Edits to a minibinder against an SCP domain-containing protein

The target is an SCP domain-containing protein from unclassified Bacteroidota.

Target sequence: MKQICLILTAVFLNLNFVYSQNNIQSEYCITKEEKELLQLINDYRKTKKLPSIKLSSELTKVAKIHANDLVDNQPIHGKCNMHSWSDKGKWKPCCYTDDHKNAKLMWSKPIELTNYKSNGYEIAFENSGGATPENALAGWKSSHGHNNVILEKGVFNKIGWKAIGISIKGEYALVWFGEIEDNFEDIDDCN

Starting binder sequence: QLPLELRERFIIAYEKYRDQFSARFGSIIRDPKLFQQRAFAYIAEELLKEFTLEELEEIVASLSGDPDDDDLDDFAAALGEAVARARQ

Folding the sequences together gives this model.
């Protein structure tokens, strides 16, 4: 009776641990297409002798929340560009304009929405025919400002990206870069 | 490296003034080299209004010394010249 009770207790603790991990890891997941974009970005960085950036669960959460907002709530209108956030979610809304006056509000979305302990930097891509890993990276490489973010050139010189988050949804591809490591558990693949 | 807050302020300001210059002159100045030279001069003068000379000297120092980034060296030179003029 004593030995049977100890065995059952250990099994219950192990099952509860597995269930808790699966629930946390299933809230947001990484798709095959998003992993392809990560690989393309890191391969491109490698051609410039830069280290790979590790996928971040917290920055990927920011990227996925923002991609969902862009598709579902359409905050892009008038002067509000792709870095804009609607008033339909549990976040500070942002009409991001080309004069960058709301940069700190936008850069602080990782701190606002996740346990990531630093600001991030977003690059964004739209294609009306659908965003793919290849067309998003090609678009960013052809843009001096976006290319400088990826390659840590120009005003991003030696910034030292330690974390990257990715979402591809519909017309949009979003990538978040961060300067500190994400020490939370790795994000699961989508089924 | 620059203190994080100073670098963030600098990136915001640089991108703002770059985009302002492009919006005003992007369809007017067709020579890419002339466009870049004028853009760097514009950005440097606007930064003088927003940052202290000590902050700008730190920024210039942080931008210098990457032999593989000619555009970075050109901007660092333009900003350094603007700071030197302002100290006179």

All structures here are models, and the changes in binding are computed from them and have not been tested by experiment.

Problem 1. Arg18, in the binder's first helix, only grazes the target's His100 and Gly145. What does Arg18→Tyr do?

Solution. Computed binding goes up sharply, and this variant becomes the current lead. Tyr18 rests against target His144, and the binder's Tyr14, a helical turn away, gains a hydrogen bond to the same histidine. An aromatic ring probably offers His144 a better surface than a flexible, positively charged arginine does.

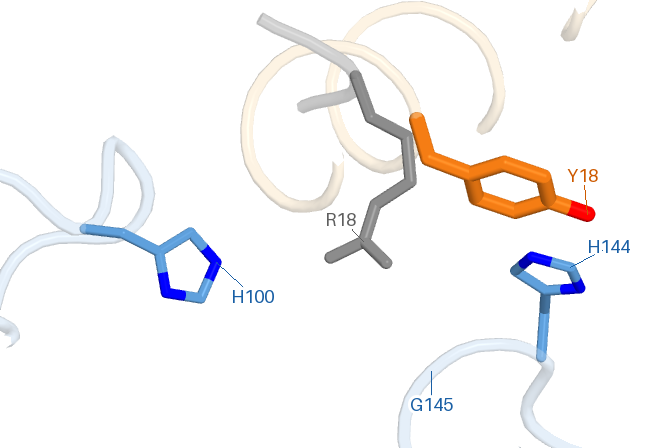
Arg18→Tyr, with the old side chain in gray, the new one in orange, and target His100, His144 and Gly145 in blue. Only one of the repeated predictions is pictured each time, with dashes for its possible hydrogen bonds; the text follows the consensus of the predictions, so the two can differ.

Problem 2. Binder Tyr14 hydrogen-bonds to target His144 and lies against target Val155. How does Tyr14→Ser compare with the current lead?

Solution. It is predicted to bind far more weakly, so Tyr14 stays. Ser14 hardly reaches Val155 and makes no bond to His144, and binder Ile12 loses contact with target His100. Serine keeps a hydroxyl, but the ring seems necessary both to carry that group out to the histidine and to cover the valine.

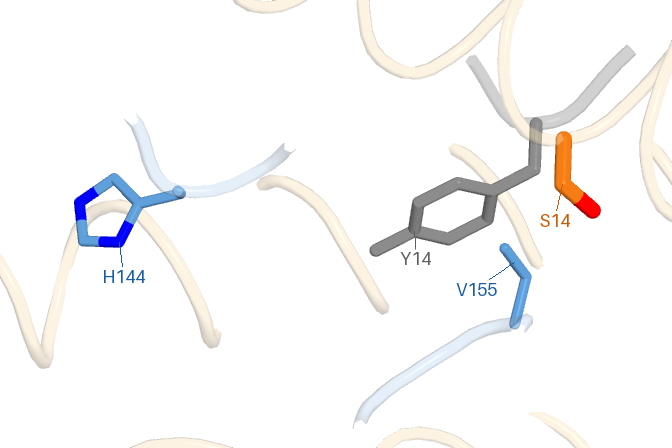
Tyr14→Ser beside target His144 and Val155.

Problem 3. Glu15, also in helix 1, sits against target His100 and hydrogen-bonds to target Tyr121. What follows from reversing its charge with Glu15→Lys?

Solution. The result is a large predicted loss, and the edit is dropped. Lys15 still meets His100 but has no bond to Tyr121. The missing bond need not be the main cause, as a positive charge may itself sit poorly among these target rings.

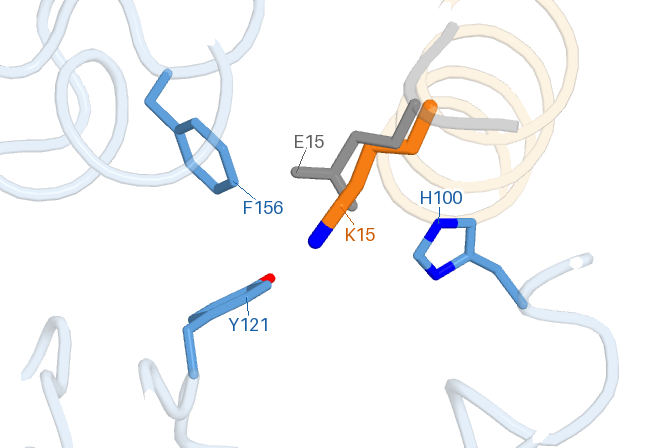
Glu15→Lys with target His100, Tyr121 and Phe156.

Problem 4. Earlier in the same helix, Glu8 leans on target Trp107. Does Glu8→His help or hurt?

Solution. This variant scores far below the current lead, which keeps Glu8. His8 retains the Trp107 contact and adds a hydrogen bond to target Glu179, while binder Ile12 slips off target His100. These contacts do not readily explain so large a drop. Losing a negative charge near target Lys104 is one possible cause.

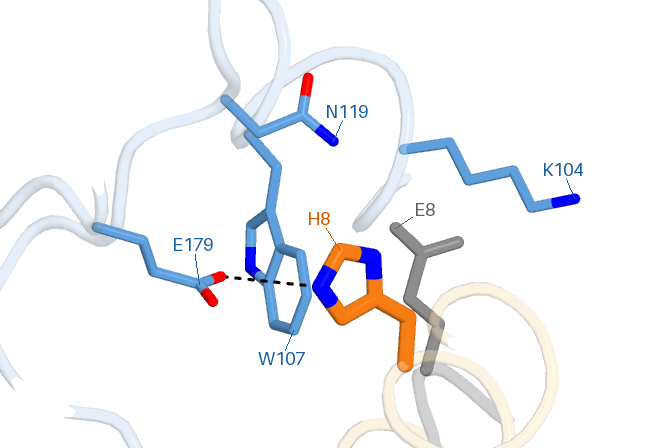
Glu8→His among target Lys104, Trp107, Asn119 and Glu179.

Problem 5. Leu72, in binder helix 4, contacts Gly154 and Asn157 in a target loop. What is the effect of Leu72→Phe?

Solution. Computed binding is about the same, and the current lead stands. Phe72 still covers Gly154 and trades Asn157 for target Val155. The larger ring apparently exchanges one contact for another of similar worth.

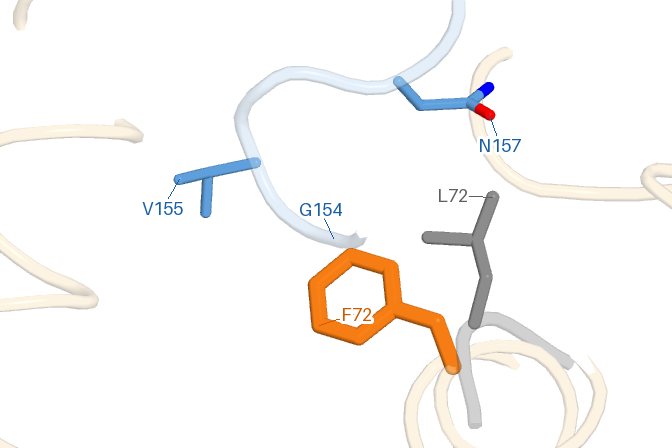
Leu72→Phe next to target Gly154, Val155 and Asn157.

Problem 6. Lys16 in binder helix 1 lies against target Asp99. How does Lys16→Tyr fare?

Solution. Computed binding goes down, so Lys16 is retained. Tyr16 touches both Asp98 and Asp99 of the target, but other parts of the helix let go: binder Ile11 leaves target Trp107, and target His100 loses its contact with binder Glu15 and its hydrogen bond to binder Asp19. Lysine probably suits this acidic patch better, and the bulky ring may disturb how the helix sits.

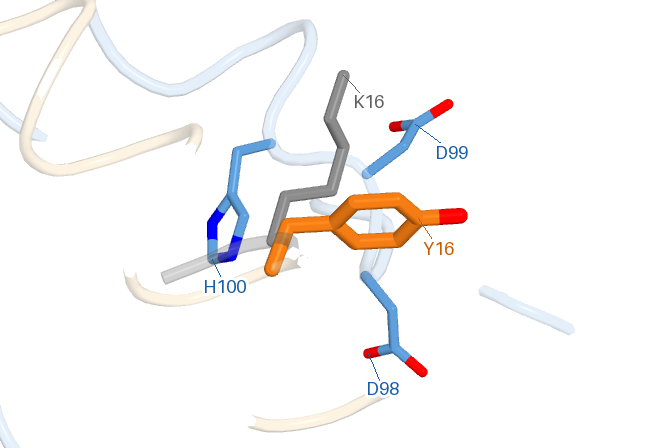
Lys16→Tyr with target Asp98, Asp99 and His100.

Problem 7. Phe10, in helix 1, presses on target Val155. What happens with the smaller hydrophobic side chain of Phe10→Leu?

Solution. The variant is predicted to bind more tightly and becomes the current lead, carrying Leu10 along with Tyr18. Leucine touches the same valine, so the contacts do not explain the gain. It may simply fit the available space more comfortably.

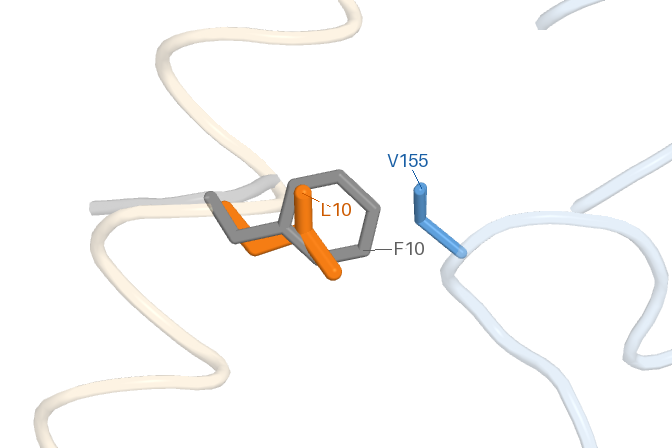
Phe10→Leu beside target Val155.

Problem 8. Ser62 in binder helix 3 just brushes target Asn157. In helix 4, Leu72 contacts target Gly154 and Asn157, while Asp73 has no lasting contact with the target. What do Ser62→Ala, Leu72→Gly and Asp73→Asn do together?

Solution. They bring a predicted gain, and all three pass into the current lead. The new residues touch little: Ala62 grazes Asn157, Gly72 grazes Gly154, and Asn73 remains off the target. Elsewhere, however, binder Asp66 and Asp69 gain hydrogen bonds to Asn157, and binder Gln36 gains one to target His144. Removing the leucine may let the binder's loop approach Asn157, though no single edit can be given the credit.

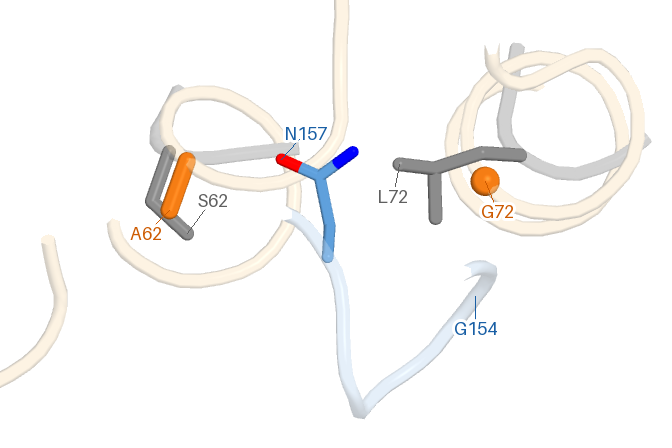
Leu72→Gly and Ser62→Ala with target Gly154 and Asn157.

Problem 9. Binder Glu8 rests on target Trp107, binder Tyr18 rests on target His144, and Phe75 in binder helix 4 skims target Val155. What comes of combining Glu8→Met, Tyr18→Ala and Phe75→Lys?

Solution. Computed binding goes down steeply, and none of the edits is kept. Met8 contacts target Trp107 and Asn119, Ala18 no longer holds the target, and Lys75 makes only glancing contact with target His144, Asn148, Gly154 and Val155. The salt bridge from binder Arg7 to target Glu179 disappears, as do the hydrogen bonds from binder Tyr14 to His144 and from binder Asp19 to target His100. New bonds from Arg7 to the target backbone at Val155 and Asn157, and from binder Asp71 to His144, evidently fail to compensate. Losing the ring at 18 and the acid at 8 are both plausible causes, but their effects cannot be separated from that of the lysine.

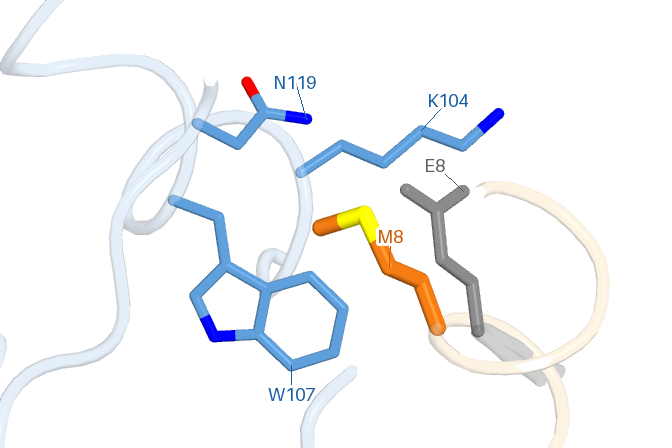
Glu8→Met with target Lys104, Trp107 and Asn119.

Problem 10. Ala62 in helix 3 is only lightly in touch with target Asn157. Does the longer, polar side chain of Ala62→Gln matter?

Solution. The variant scores level with the current lead, so Ala62 remains. Gln62 has the same faint contact with Asn157, which suggests that this position lies at the rim of the interface.

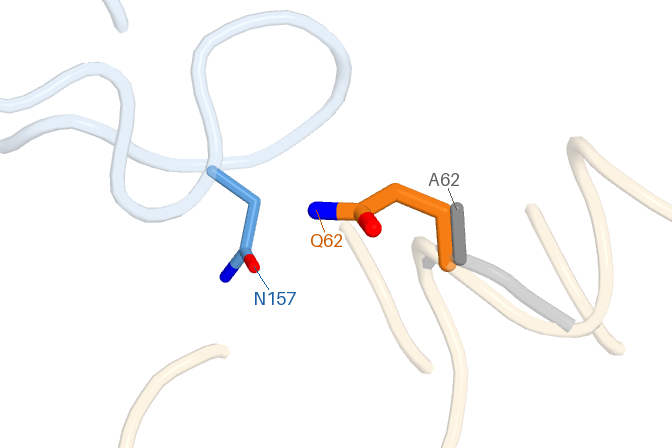
Ala62→Gln near target Asn157.

Problem 11. Binder Glu15 contacts target His100 and hydrogen-bonds to target Tyr121, whereas Glu46 in helix 2 and Glu54 in helix 3 have no stable partner on the target. How does a variant with Glu15→Met, Glu46→Lys and Glu54→Asp score?

Solution. There is no clear predicted gain or loss, and the current lead is unchanged. Met15 keeps the His100 contact without bonding to Tyr121, and Lys46 and Asp54 stay clear of the target. Unless those two edits mask a loss, the hydrogen bond is dispensable. The earlier trouble with Lys15 is therefore more likely due to its positive charge.

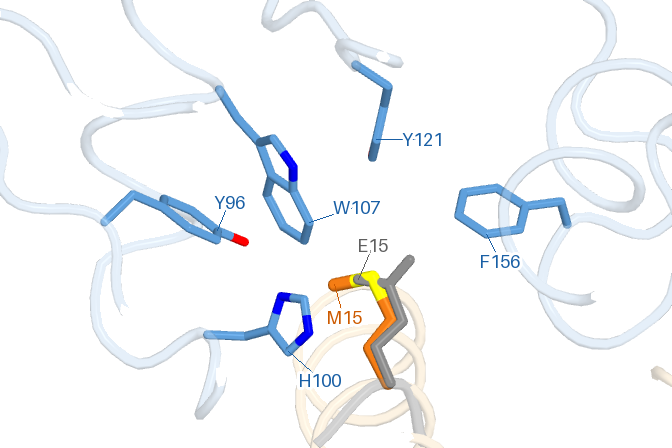
Glu15→Met among target Tyr96, His100, Trp107, Tyr121 and Phe156.

Problem 12. Ile11 in helix 1 nestles among the target's Trp107, Val155 and Phe156. What does moving its branch point, with Ile11→Leu, do?

Solution. Predicted binding holds steady, and Ile11 stays. Leu11 meets the same residues, while binder Asp71 adds a hydrogen bond to target His144 and binder Phe75 settles against Val155. This hydrophobic patch appears to accept either isomer.

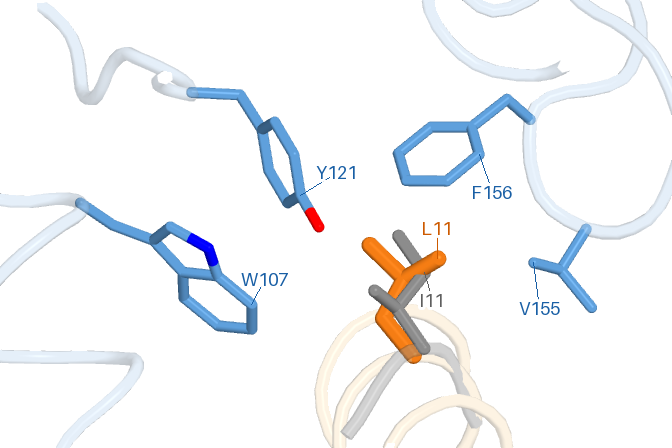
Ile11→Leu with target Trp107, Tyr121, Val155 and Phe156.

Problem 13. Phe40, in binder helix 2, lies against target His144. What is the outcome of Phe40→Leu?

Solution. The variant is predicted to bind about as tightly as the current lead and is not adopted. Leu40 has no lasting target contact, but binder Asp71 now touches target His144 and Asn148, and binder Asp66 forms a salt bridge with target Lys158. Either the phenyl ring contributes little or these new contacts make up for it.

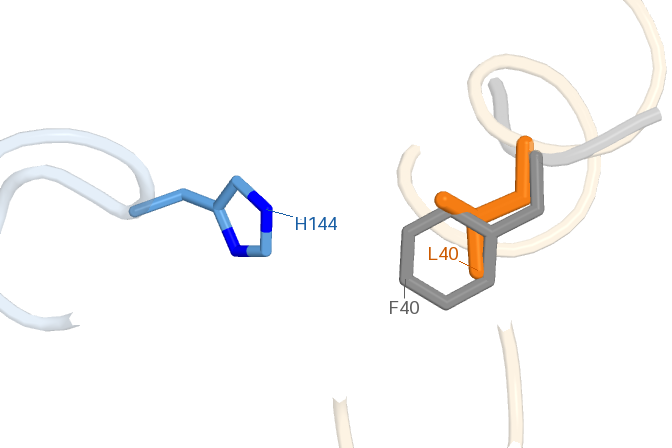
Phe40→Leu beside target His144.

Problem 14. In binder helix 2, Gln36 hydrogen-bonds to target His144 and Phe40 rests against it. Asp66, in a binder loop, hydrogen-bonds to target Asn157. What is the joint effect of Gln36→Ser, Phe40→Asn and Asp66→Ala?

Solution. This variant scores below the current lead and is set aside. None of the new side chains holds on to the target, and the hydrogen bonds from binder Asp69 to Asn157 and from binder Asp71 to target Asn148 also vanish. Since Leu40 gives up the His144 contact at no clear cost, the thinning of the polar network is the likelier cause, although Asn40 may play a part.

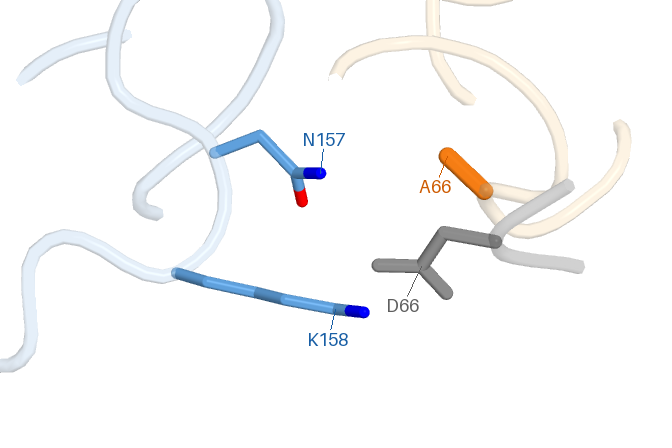
Asp66→Ala with target Asn157 and Lys158.

Problem 15. Binder Ile12 contacts target His100, Ala103 and Trp107, and binder Glu15 touches His100 and bonds to target Tyr121. Asp69, in the binder's loop, lies against target Lys153 and hydrogen-bonds to target Asn157 and the backbone of Gly154. Where do Ile12→Arg, Glu15→Trp and Asp69→Met leave the design?

Solution. The predicted loss is large, and the current lead stays as it is. The binder shifts on the target. Arg12 keeps His100 and Ala103 but loses Trp107, Trp15 spreads over target His100, Gly145, Val149 and Phe156, and Met69 comes away altogether. Binder Arg7 parts from target Ile159 and binder Lys16 from target Asp99, while binder Tyr14 trades its bond to target His144 for contact with Gly154. Binder Glu8 gains a salt bridge to target Lys104 and a hydrogen bond to target Asn119. The bulky tryptophan may displace helix 1 just as the loop loses an anchor, but the edits are not tested separately.

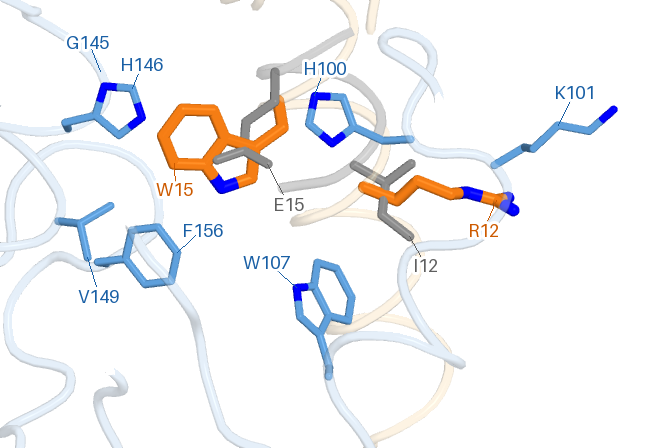
Glu15→Trp and Ile12→Arg with target residues including His100, Trp107, Gly145, Val149 and Phe156.

Problem 16. The ring of binder Tyr18 sits against target His144. How does Tyr18→His compare?

Solution. Computed binding hardly moves, and Tyr18 is kept. His18 touches His144 only lightly, but binder Gln36 now presses against that residue and binder Asp71 hydrogen-bonds to it. A smaller ring seems adequate when other side chains help to surround His144.

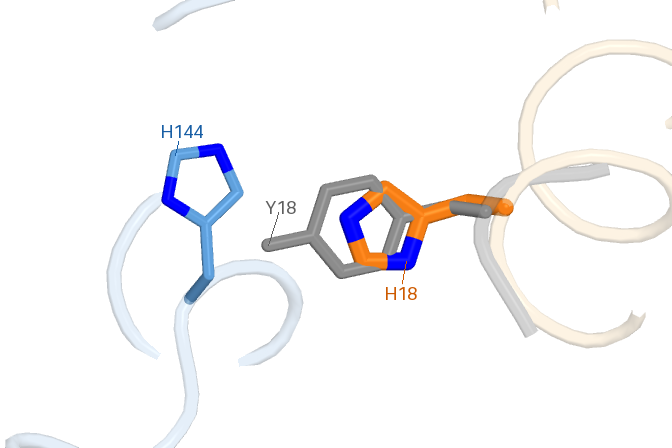
Tyr18→His next to target His144.

Problem 17. Gln1, at the binder's amino terminus, grazes target Lys158. What does Gln1→Met change?

Solution. It scores on a par with the current lead, which retains Gln1. Met1 makes no stable contact with the target, so this chain end probably contributes little.

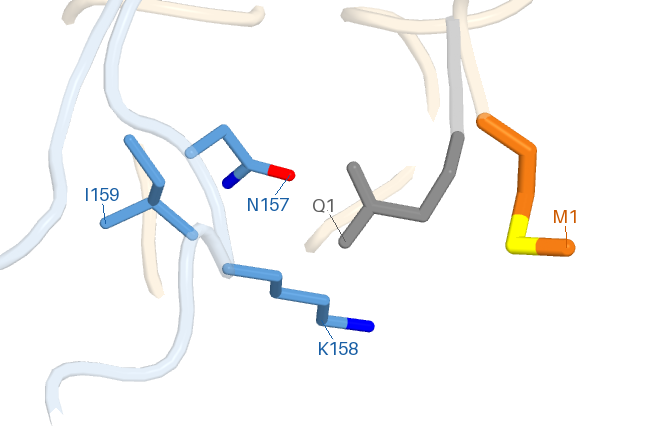
Gln1→Met near target Asn157, Lys158 and Ile159.

The best design overall is the variant from Problem 8, which carries Phe10→Leu, Arg18→Tyr, Ser62→Ala, Leu72→Gly and Asp73→Asn. It is predicted to bind far more tightly than the starting binder, and its interface is modeled with confidence.

Final binder sequence: QLPLELRERLIIAYEKYYDQFSARFGSIIRDPKLFQQRAFAYIAEELLKEFTLEELEEIVAALSGDPDDDDGNDFAAALGEAVARARQ

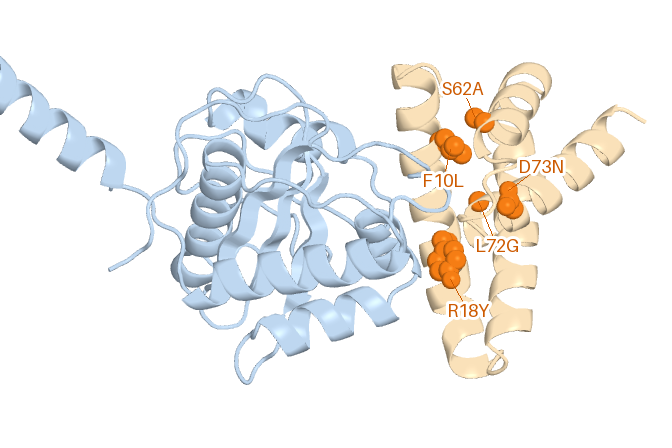
The final complex, with the target in pale blue, the binder in pale orange, and the side chains that differ from the start as orange spheres.

The predictions favor a binder whose first helix carries most of the interface. Aliphatic side chains suit its hydrophobic face: leucine at 10 against target Val155, isoleucine or leucine at 11 among target Trp107, Val155 and Phe156, and isoleucine at 12, which is never varied alone. Target His144 is best served by tyrosine at 14 and a ring, tyrosine or histidine, at 18. Around this core, the models favor glutamate at 8, glutamate or apparently methionine at 15, and lysine at 16 beside target Asp99. The best design also keeps binder Arg7 paired with target Glu179 and binder Asp19 with target His100.

Beyond that helix, the predictions favor keeping the binder's polar Gln36, Asp66, Asp69 and Asp71 as a group, to bond with target His144, Asn148 and Asn157, perhaps helped by glycine at 72. Binder positions 1, 40 and 62 tolerate the single edits tried. The choices to avoid are histidine at 8, serine at 14, lysine at 15, tyrosine at 16 and arginine at 18. Alanine at 18 and tryptophan at 15 are also suspect, though each appears only alongside other edits.